Side-chain replacements in a minibinder against a Glaciimonas tautomerase family protein

The site on this tautomerase family protein, from an unclassified Glaciimonas, mixes nonpolar and charged groups on a largely helical surface. Valine and leucine lie among glutamates, lysines and an arginine, so a binder must cover exposed hydrocarbon while leaving nearby charges paired or in water.

Target sequence: MPTYQVYTSHHCLTVPVKASVARAITRAHSEVTGADNFFAQVMFTEKAAEDYYLGGRPLQANHLFVHGVIRARSLELKKVLIEKLVSEIANAASLHQRYIWVYLSDLPPDMMVEFGHVLPQPGEEAAWANMLTVEDREYMHSTDYLGQDNP

Starting minibinder, 67 residues: SPPVLSSREVRLARRLFRELLRRGDDSEEGRRIQRRLIAALQANERGDPSAASILASAAEAYERRYG

All structures and outcomes here come from computed assessments of the interface, not from measurements of binding. Each variant is made from, and compared with, the best design so far, called the template. Replacements are always in the binder, whose first helix meets the target through V10, R14, F17, R18 and L21, and whose second does so through Q34, I38, Q42 and E45.

1. The first variant combines V to K at position 10 with F to P at position 17. V10 rests against target E76, and F17 against target V80 and K84. Predicted binding is weaker. K10 still meets target E76, but P17 reaches only V80, and binder R14 and Q34 lose polar links to target E83 and K84. Proline plausibly disturbs the first helix, although its effect is not isolated.

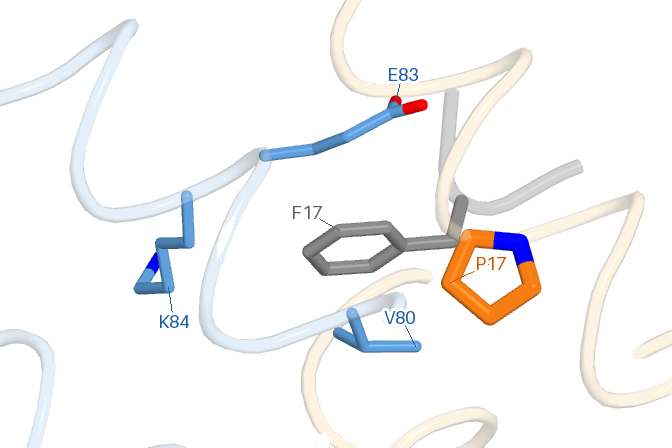
F to P at position 17 is shown with the old side chain gray, the new one orange, and target V80, E83 and K84 blue. Throughout, dashed lines are the polar contacts of just the one model drawn; a bond that most other predictions lack is treated as absent in the text.

2. L to F at position 41 alters a second-helix residue that only grazes target E76, L77 and V80. Predicted affinity increases, and F41 enters the template. The ring settles against target V80, while binder E45 gains a hydrogen bond to target S74. The larger side chain probably fills space that leucine leaves open.

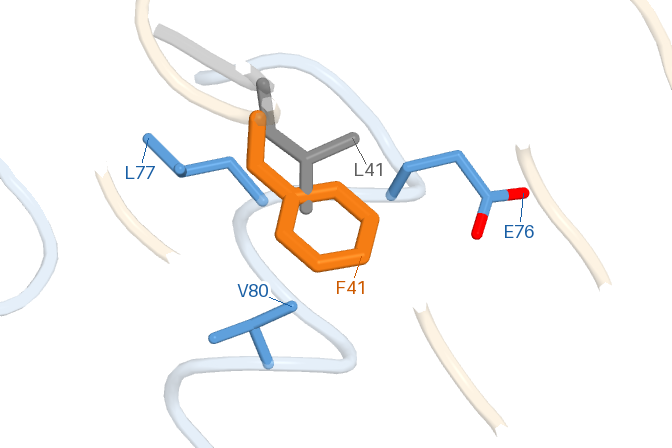
L to F at position 41 appears with target E76, L77 and V80.

3. F to L at position 17 replaces the ring lying against target V80 and K84. The modelled interaction gets much weaker. L17 retains only the V80 contact, and a salt bridge from binder R14 to target E76 disappears. Leucine seems too small to span both the valine and the lysine.

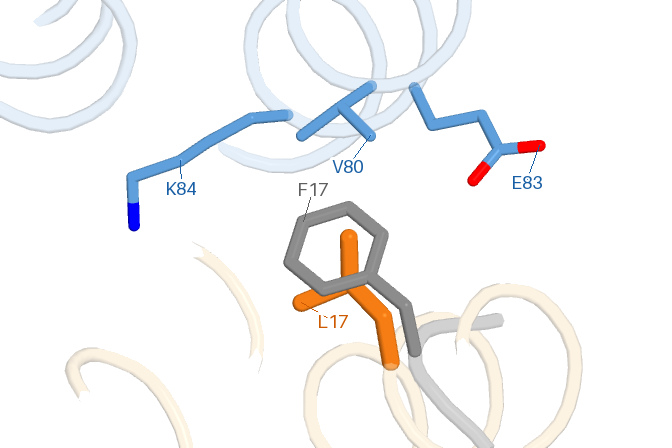
F to L at position 17 is drawn beside target V80, E83 and K84.

4. F to W at position 17 exchanges the same ring over target V80 and K84 for an indole. This variant is expected to be a stronger binder and becomes the template. W17 covers target V80, E83 and K84 and hydrogen-bonds to the V80 backbone. Its broader surface and ring NH likely outweigh the loss of a hydrogen bond between binder Q42 and the target E31 backbone.

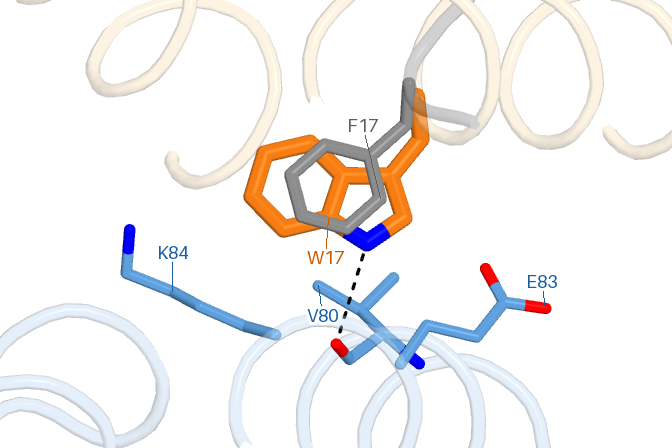
Target V80, E83 and K84 accompany F to W at position 17.

5. Three replacements come together: R to M at position 14, F to Y at position 41 and E to D at position 45. R14 touches target K79 and pairs with E83, F41 meets target E76 and V80, and E45 engages target R73 and S74. Predicted affinity decreases. M14 gives up the salt bridge, whereas Y41 and D45 keep their partners and D45 adds target L77. Burying the tyrosine hydroxyl may be costly, but the contacts do not single out a cause.

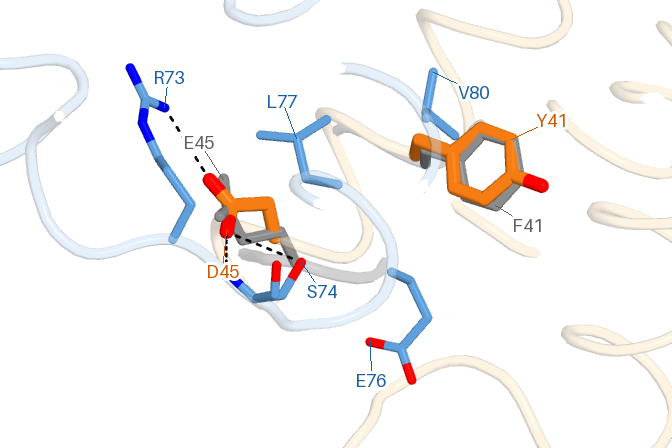
E to D at position 45 and F to Y at position 41 appear with target R73, S74, E76, L77 and V80.

6. This variant carries L to T at position 21, I to F at position 38 and E to T at position 45. L21 contacts target E83 and K84, I38 contacts target E31 and V32, and E45 bonds to target R73 and S74. Predicted binding is far weaker, and the complex cannot be modelled reliably. Removing the charge opposite R73 could contribute, though the three effects cannot be separated.

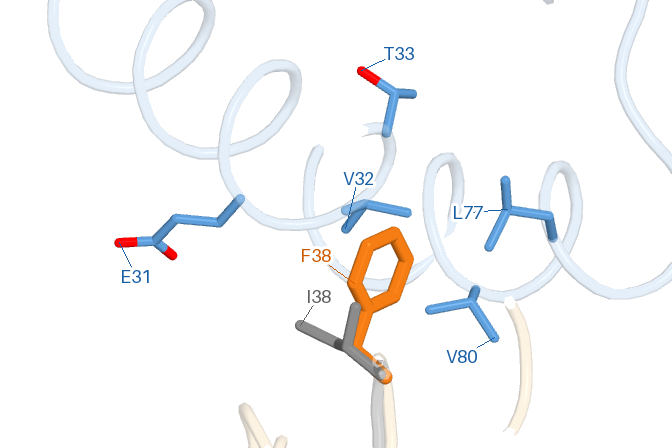
I to F at position 38 is overlaid on the template's pose, with target E31, V32, T33, L77 and V80.

7. The first helix receives R to F at position 14, R to Y at position 18 and L to S at position 21. All three original residues contact target E83, with R14 also reaching target K79 and L21 target K84. The combination is predicted to be highly damaging. F14 lies against target E76 and K79 and Y18 against E83, which S21 scarcely reaches. The lost salt bridge, reduced packing at position 21 and loss of the bond from W17 to the target backbone may all contribute.

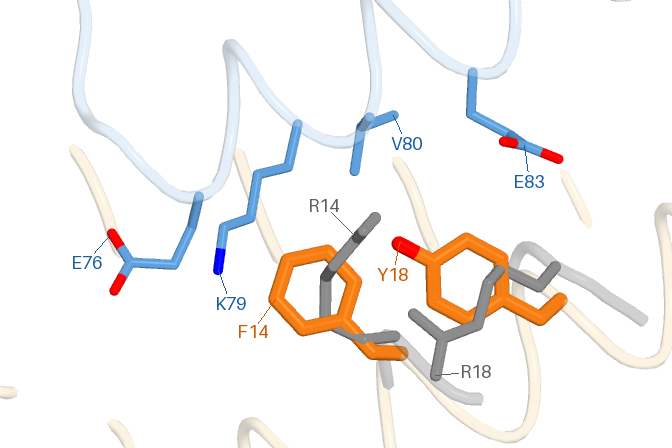
R to F at position 14 and R to Y at position 18 appear with target E76, K79, V80 and E83.

8. L to R at position 21 changes the side chain resting on target E83 and K84. Predicted affinity decreases sharply. R21 trades that packing for a hydrogen bond to target S87, and binder W17 shifts its hydrogen bond from the target V80 backbone to E83. A flexible, positive side chain probably suits the neighbourhood of K84 less well than leucine does.

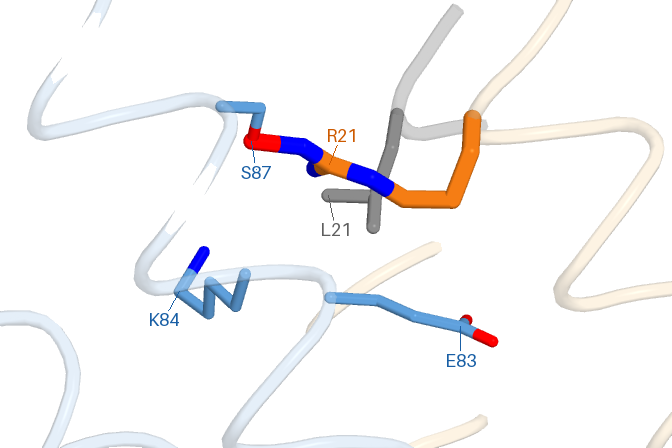
L to R at position 21 is shown with target E83, K84 and S87.

9. The second helix takes Q to V at position 34, F to L at position 41 and E to Q at position 45. Q34 hydrogen-bonds to target K84, F41 covers target E76 and V80, and E45 holds target R73 and S74. The modelled interaction gets far weaker, with no dependable placement of the binder. Reversing the gain from variant 2 while removing a hydrogen-bonding group and a charge likely undermines this helix at several points.

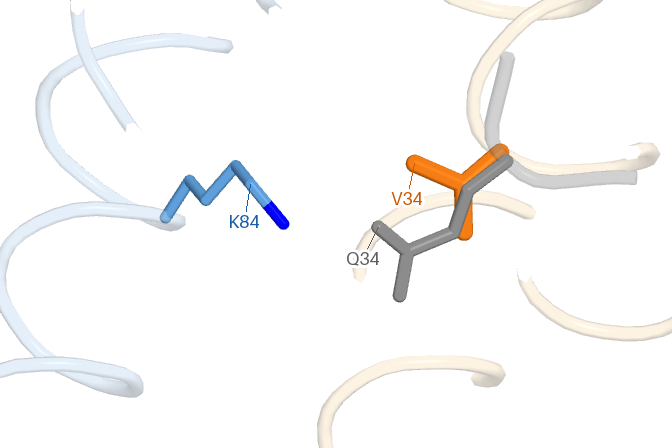
Q to V at position 34 is superimposed on the template's pose beside target K84.

10. W to Y at position 17 accompanies F to L at position 41. Both original rings touch target V80, with W17 extending to target E83 and K84 and F41 to target E76. This variant is expected to be a much weaker binder, and its orientation is uncertain. Shrinking both side chains may leave V80 poorly covered.

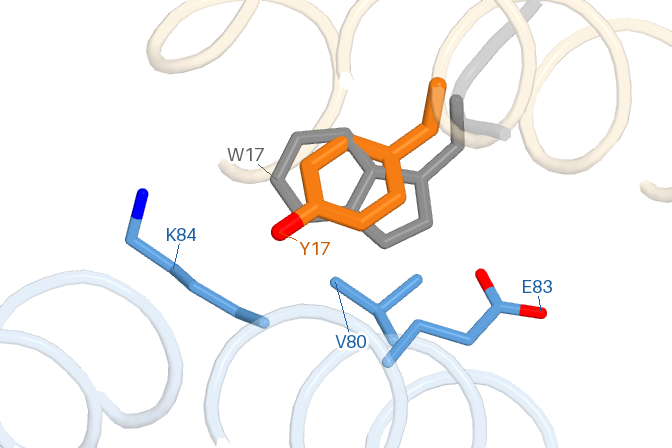
W to Y at position 17 is drawn with target V80, E83 and K84.

11. W to E at position 17 is paired with Q to W at position 34. W17 spans target V80, E83 and K84, and Q34 hydrogen-bonds to that lysine. Predicted binding is much weaker, and no trustworthy arrangement emerges. Glutamate would strip cover from V80 and bring negative charge near E83, which a tryptophan elsewhere apparently cannot offset.

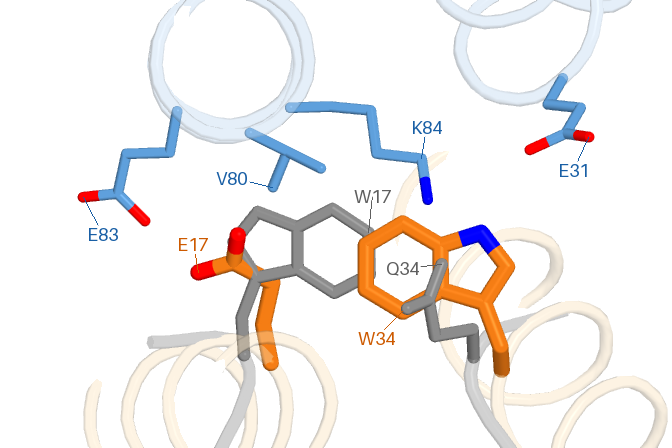
W to E at position 17 and Q to W at position 34 appear with target E31, V80, E83 and K84.

12. R to M at position 14 comes with I to F at position 38. R14 touches target K79 and pairs with E83, while I38 sits against target E31 and V32. The pair is predicted to be advantageous, and both join the template. M14 contacts target K79 and V80, and F38 reaches from target E31 and V32 across to V80 and K84. Binder W17 now hydrogen-bonds to target E83 instead of V80, and binder Q42 gains contacts with target E31 and T33, although L21 loses its packing. Fuller burial of V80 is a plausible explanation, with neither replacement tested alone.

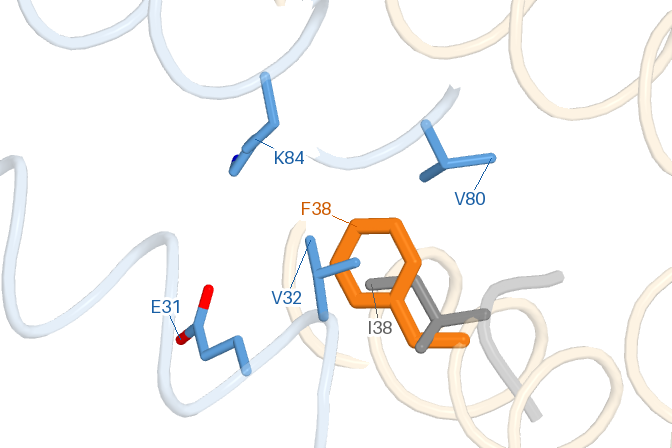
I to F at position 38 is shown among target E31, V32, V80 and K84.

13. R to H at position 18 replaces a salt-bridge partner of target E83. The change is predicted to be tolerated, with binding essentially unchanged, and the template keeps R18. H18 hydrogen-bonds to the same glutamate, suggesting that one polar contact can stand in for another here.

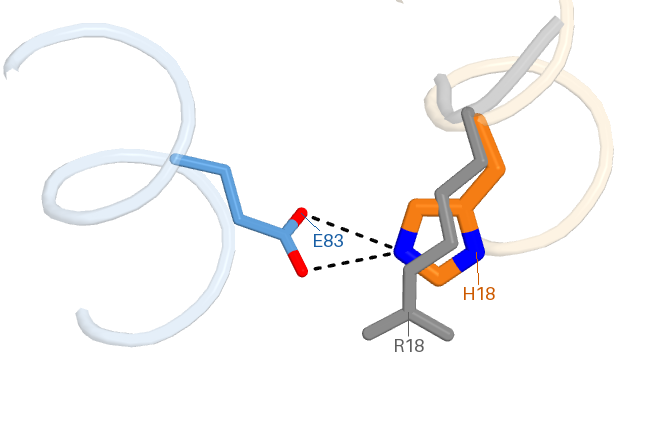
R to H at position 18 appears beside target E83.

14. This variant has L to I at position 21 and F to Y at position 38. L21 only brushes target E83 and S87, whereas F38 contacts target E31, V32, V80 and K84. Predicted affinity decreases greatly. I21 fits more closely against its two neighbours, but Y38 loses target K84. The hydroxyl may be poorly accommodated, or the branched isoleucine may suit the helix less well.

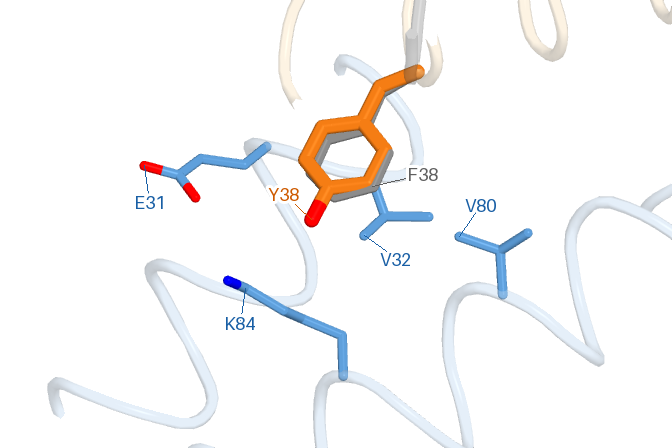
F to Y at position 38 is drawn with target E31, V32, V80 and K84.

15. The replacements are D to G at position 26, F to L at position 41 and Q to E at position 42. D26, in a loop, has no persistent target contact, F41 meets target E76 and V80, and Q42 hydrogen-bonds to the target backbone at E31 and V32. The modelled interaction gets much weaker, leaving the geometry unresolved. Glutamate cannot donate hydrogen bonds as glutamine does, which may compound the loss of the ring.

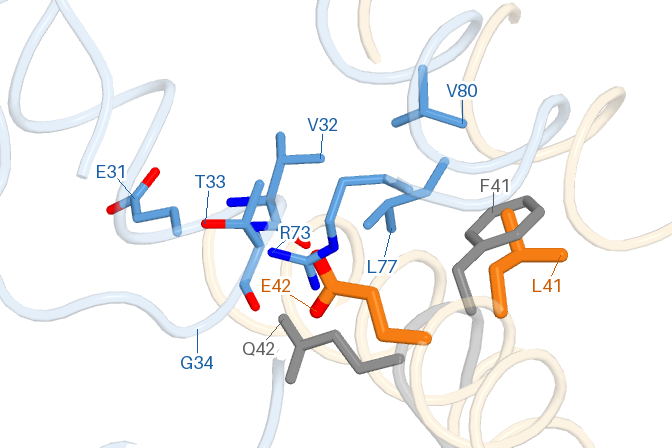
Q to E at position 42 and F to L at position 41 are overlaid on the template's pose, with target E31, V32, T33, G34, R73, L77 and V80.

16. V to N at position 10 joins W to D at position 17 and F to K at position 38. V10 touches target E76, and both rings contact target V80 and K84, among other residues. The set is predicted to be severely damaging, and the binder has no well-defined position. Charged groups probably make poor substitutes for aromatic surfaces around the target's valines.

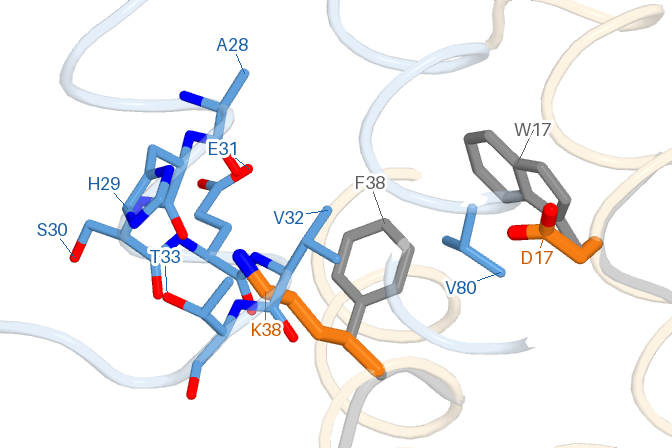
F to K at position 38 and W to D at position 17 are placed on the template's pose, with target A28 through T33 and V80.

17. L to E at position 21 is combined with F to L at position 38. L21 lies at the edge of target E83 and S87, and F38 links target E31 and V32 with V80 and K84. Predicted binding is far weaker, and new contacts cannot be assigned reliably. Repulsion from E83 and a shorter reach at position 38 are both possible causes.

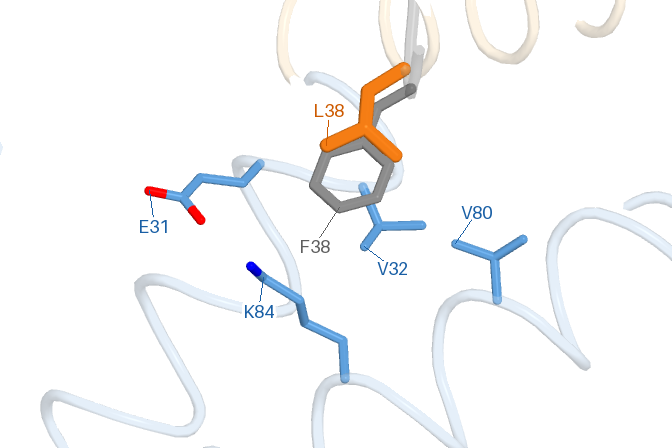
F to L at position 38 appears with target E31, V32, V80 and K84.

18. R to N at position 18 accompanies Q to M at position 42. R18 pairs with target E83, while Q42 bonds to the target backbone at E31 and V32 and touches T33. This variant is expected to be a far weaker binder, without a clear binding mode. Asparagine may be too short to reach E83, and methionine lacks the amide that serves the backbone.

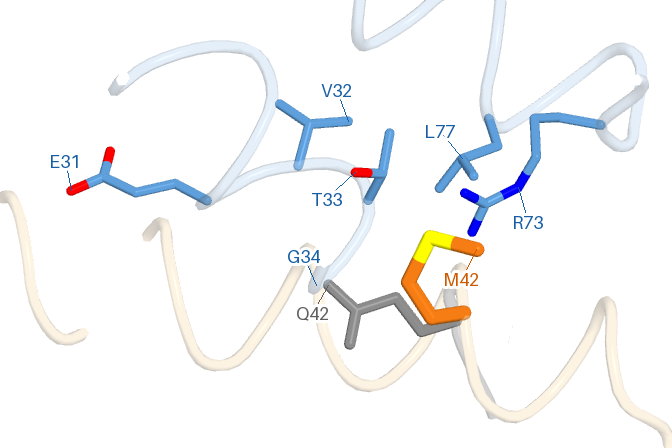
Q to M at position 42 is superimposed on the template's pose, with target E31, V32, T33, G34, R73 and L77.

19. This variant combines Q to E at position 34, N to G at position 44 and E to D at position 45. Q34 hydrogen-bonds to target K84, N44 has no lasting target contact, and E45 engages target R73 and S74. Predicted affinity increases, and all three replacements are kept. E34 forms a salt bridge with target K84 despite lying near the like charge of target E31. D45 retains its partners and adds target L77, while G44 stays out of the interface. The new charge pair may help, but it is not isolated. Because M14 and D45 both occur in improved designs, Y41 becomes the likelier liability in variant 5, though the backgrounds differ.

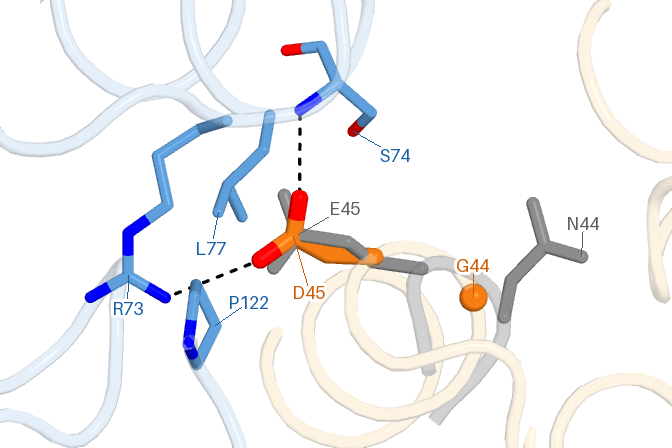
E to D at position 45 and N to G at position 44 appear with target R73, S74, L77 and P122.

Variant 19 is the best design overall, with a confidently modelled interface and much stronger predicted binding than the start. It carries M14, W17, E34, F38, F41, G44 and D45.

Final sequence: SPPVLSSREVRLAMRLWRELLRRGDDSEEGRRIERRLFAAFQAGDRGDPSAASILASAAEAYERRYG

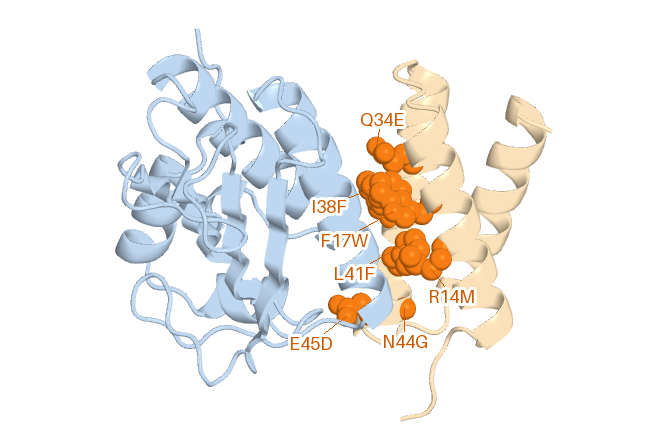
The whole final complex shows the target in pale blue, the binder in pale orange and side chains that differ from the start as orange spheres.

The predictions favor a binder that surrounds target V80 with large nonpolar side chains. Tryptophan at position 17 and phenylalanine at 41 have the clearest support, from single replacements, while methionine at 14 and phenylalanine at 38 are supported as a pair. Around this core, the favored designs offer arginine or histidine at 18 to target E83, glutamate at 34 to target K84, glutamine at 42 to the target backbone at E31 and V32, and an acidic residue at 45 to target R73 and S74. The predictions disfavor leucine at 17 and arginine in place of leucine at 21. Less directly, the combined variants argue against proline or charge at 17, leucine or tyrosine at 38 and 41, and removing the amide at 42 or the negative charge at 45.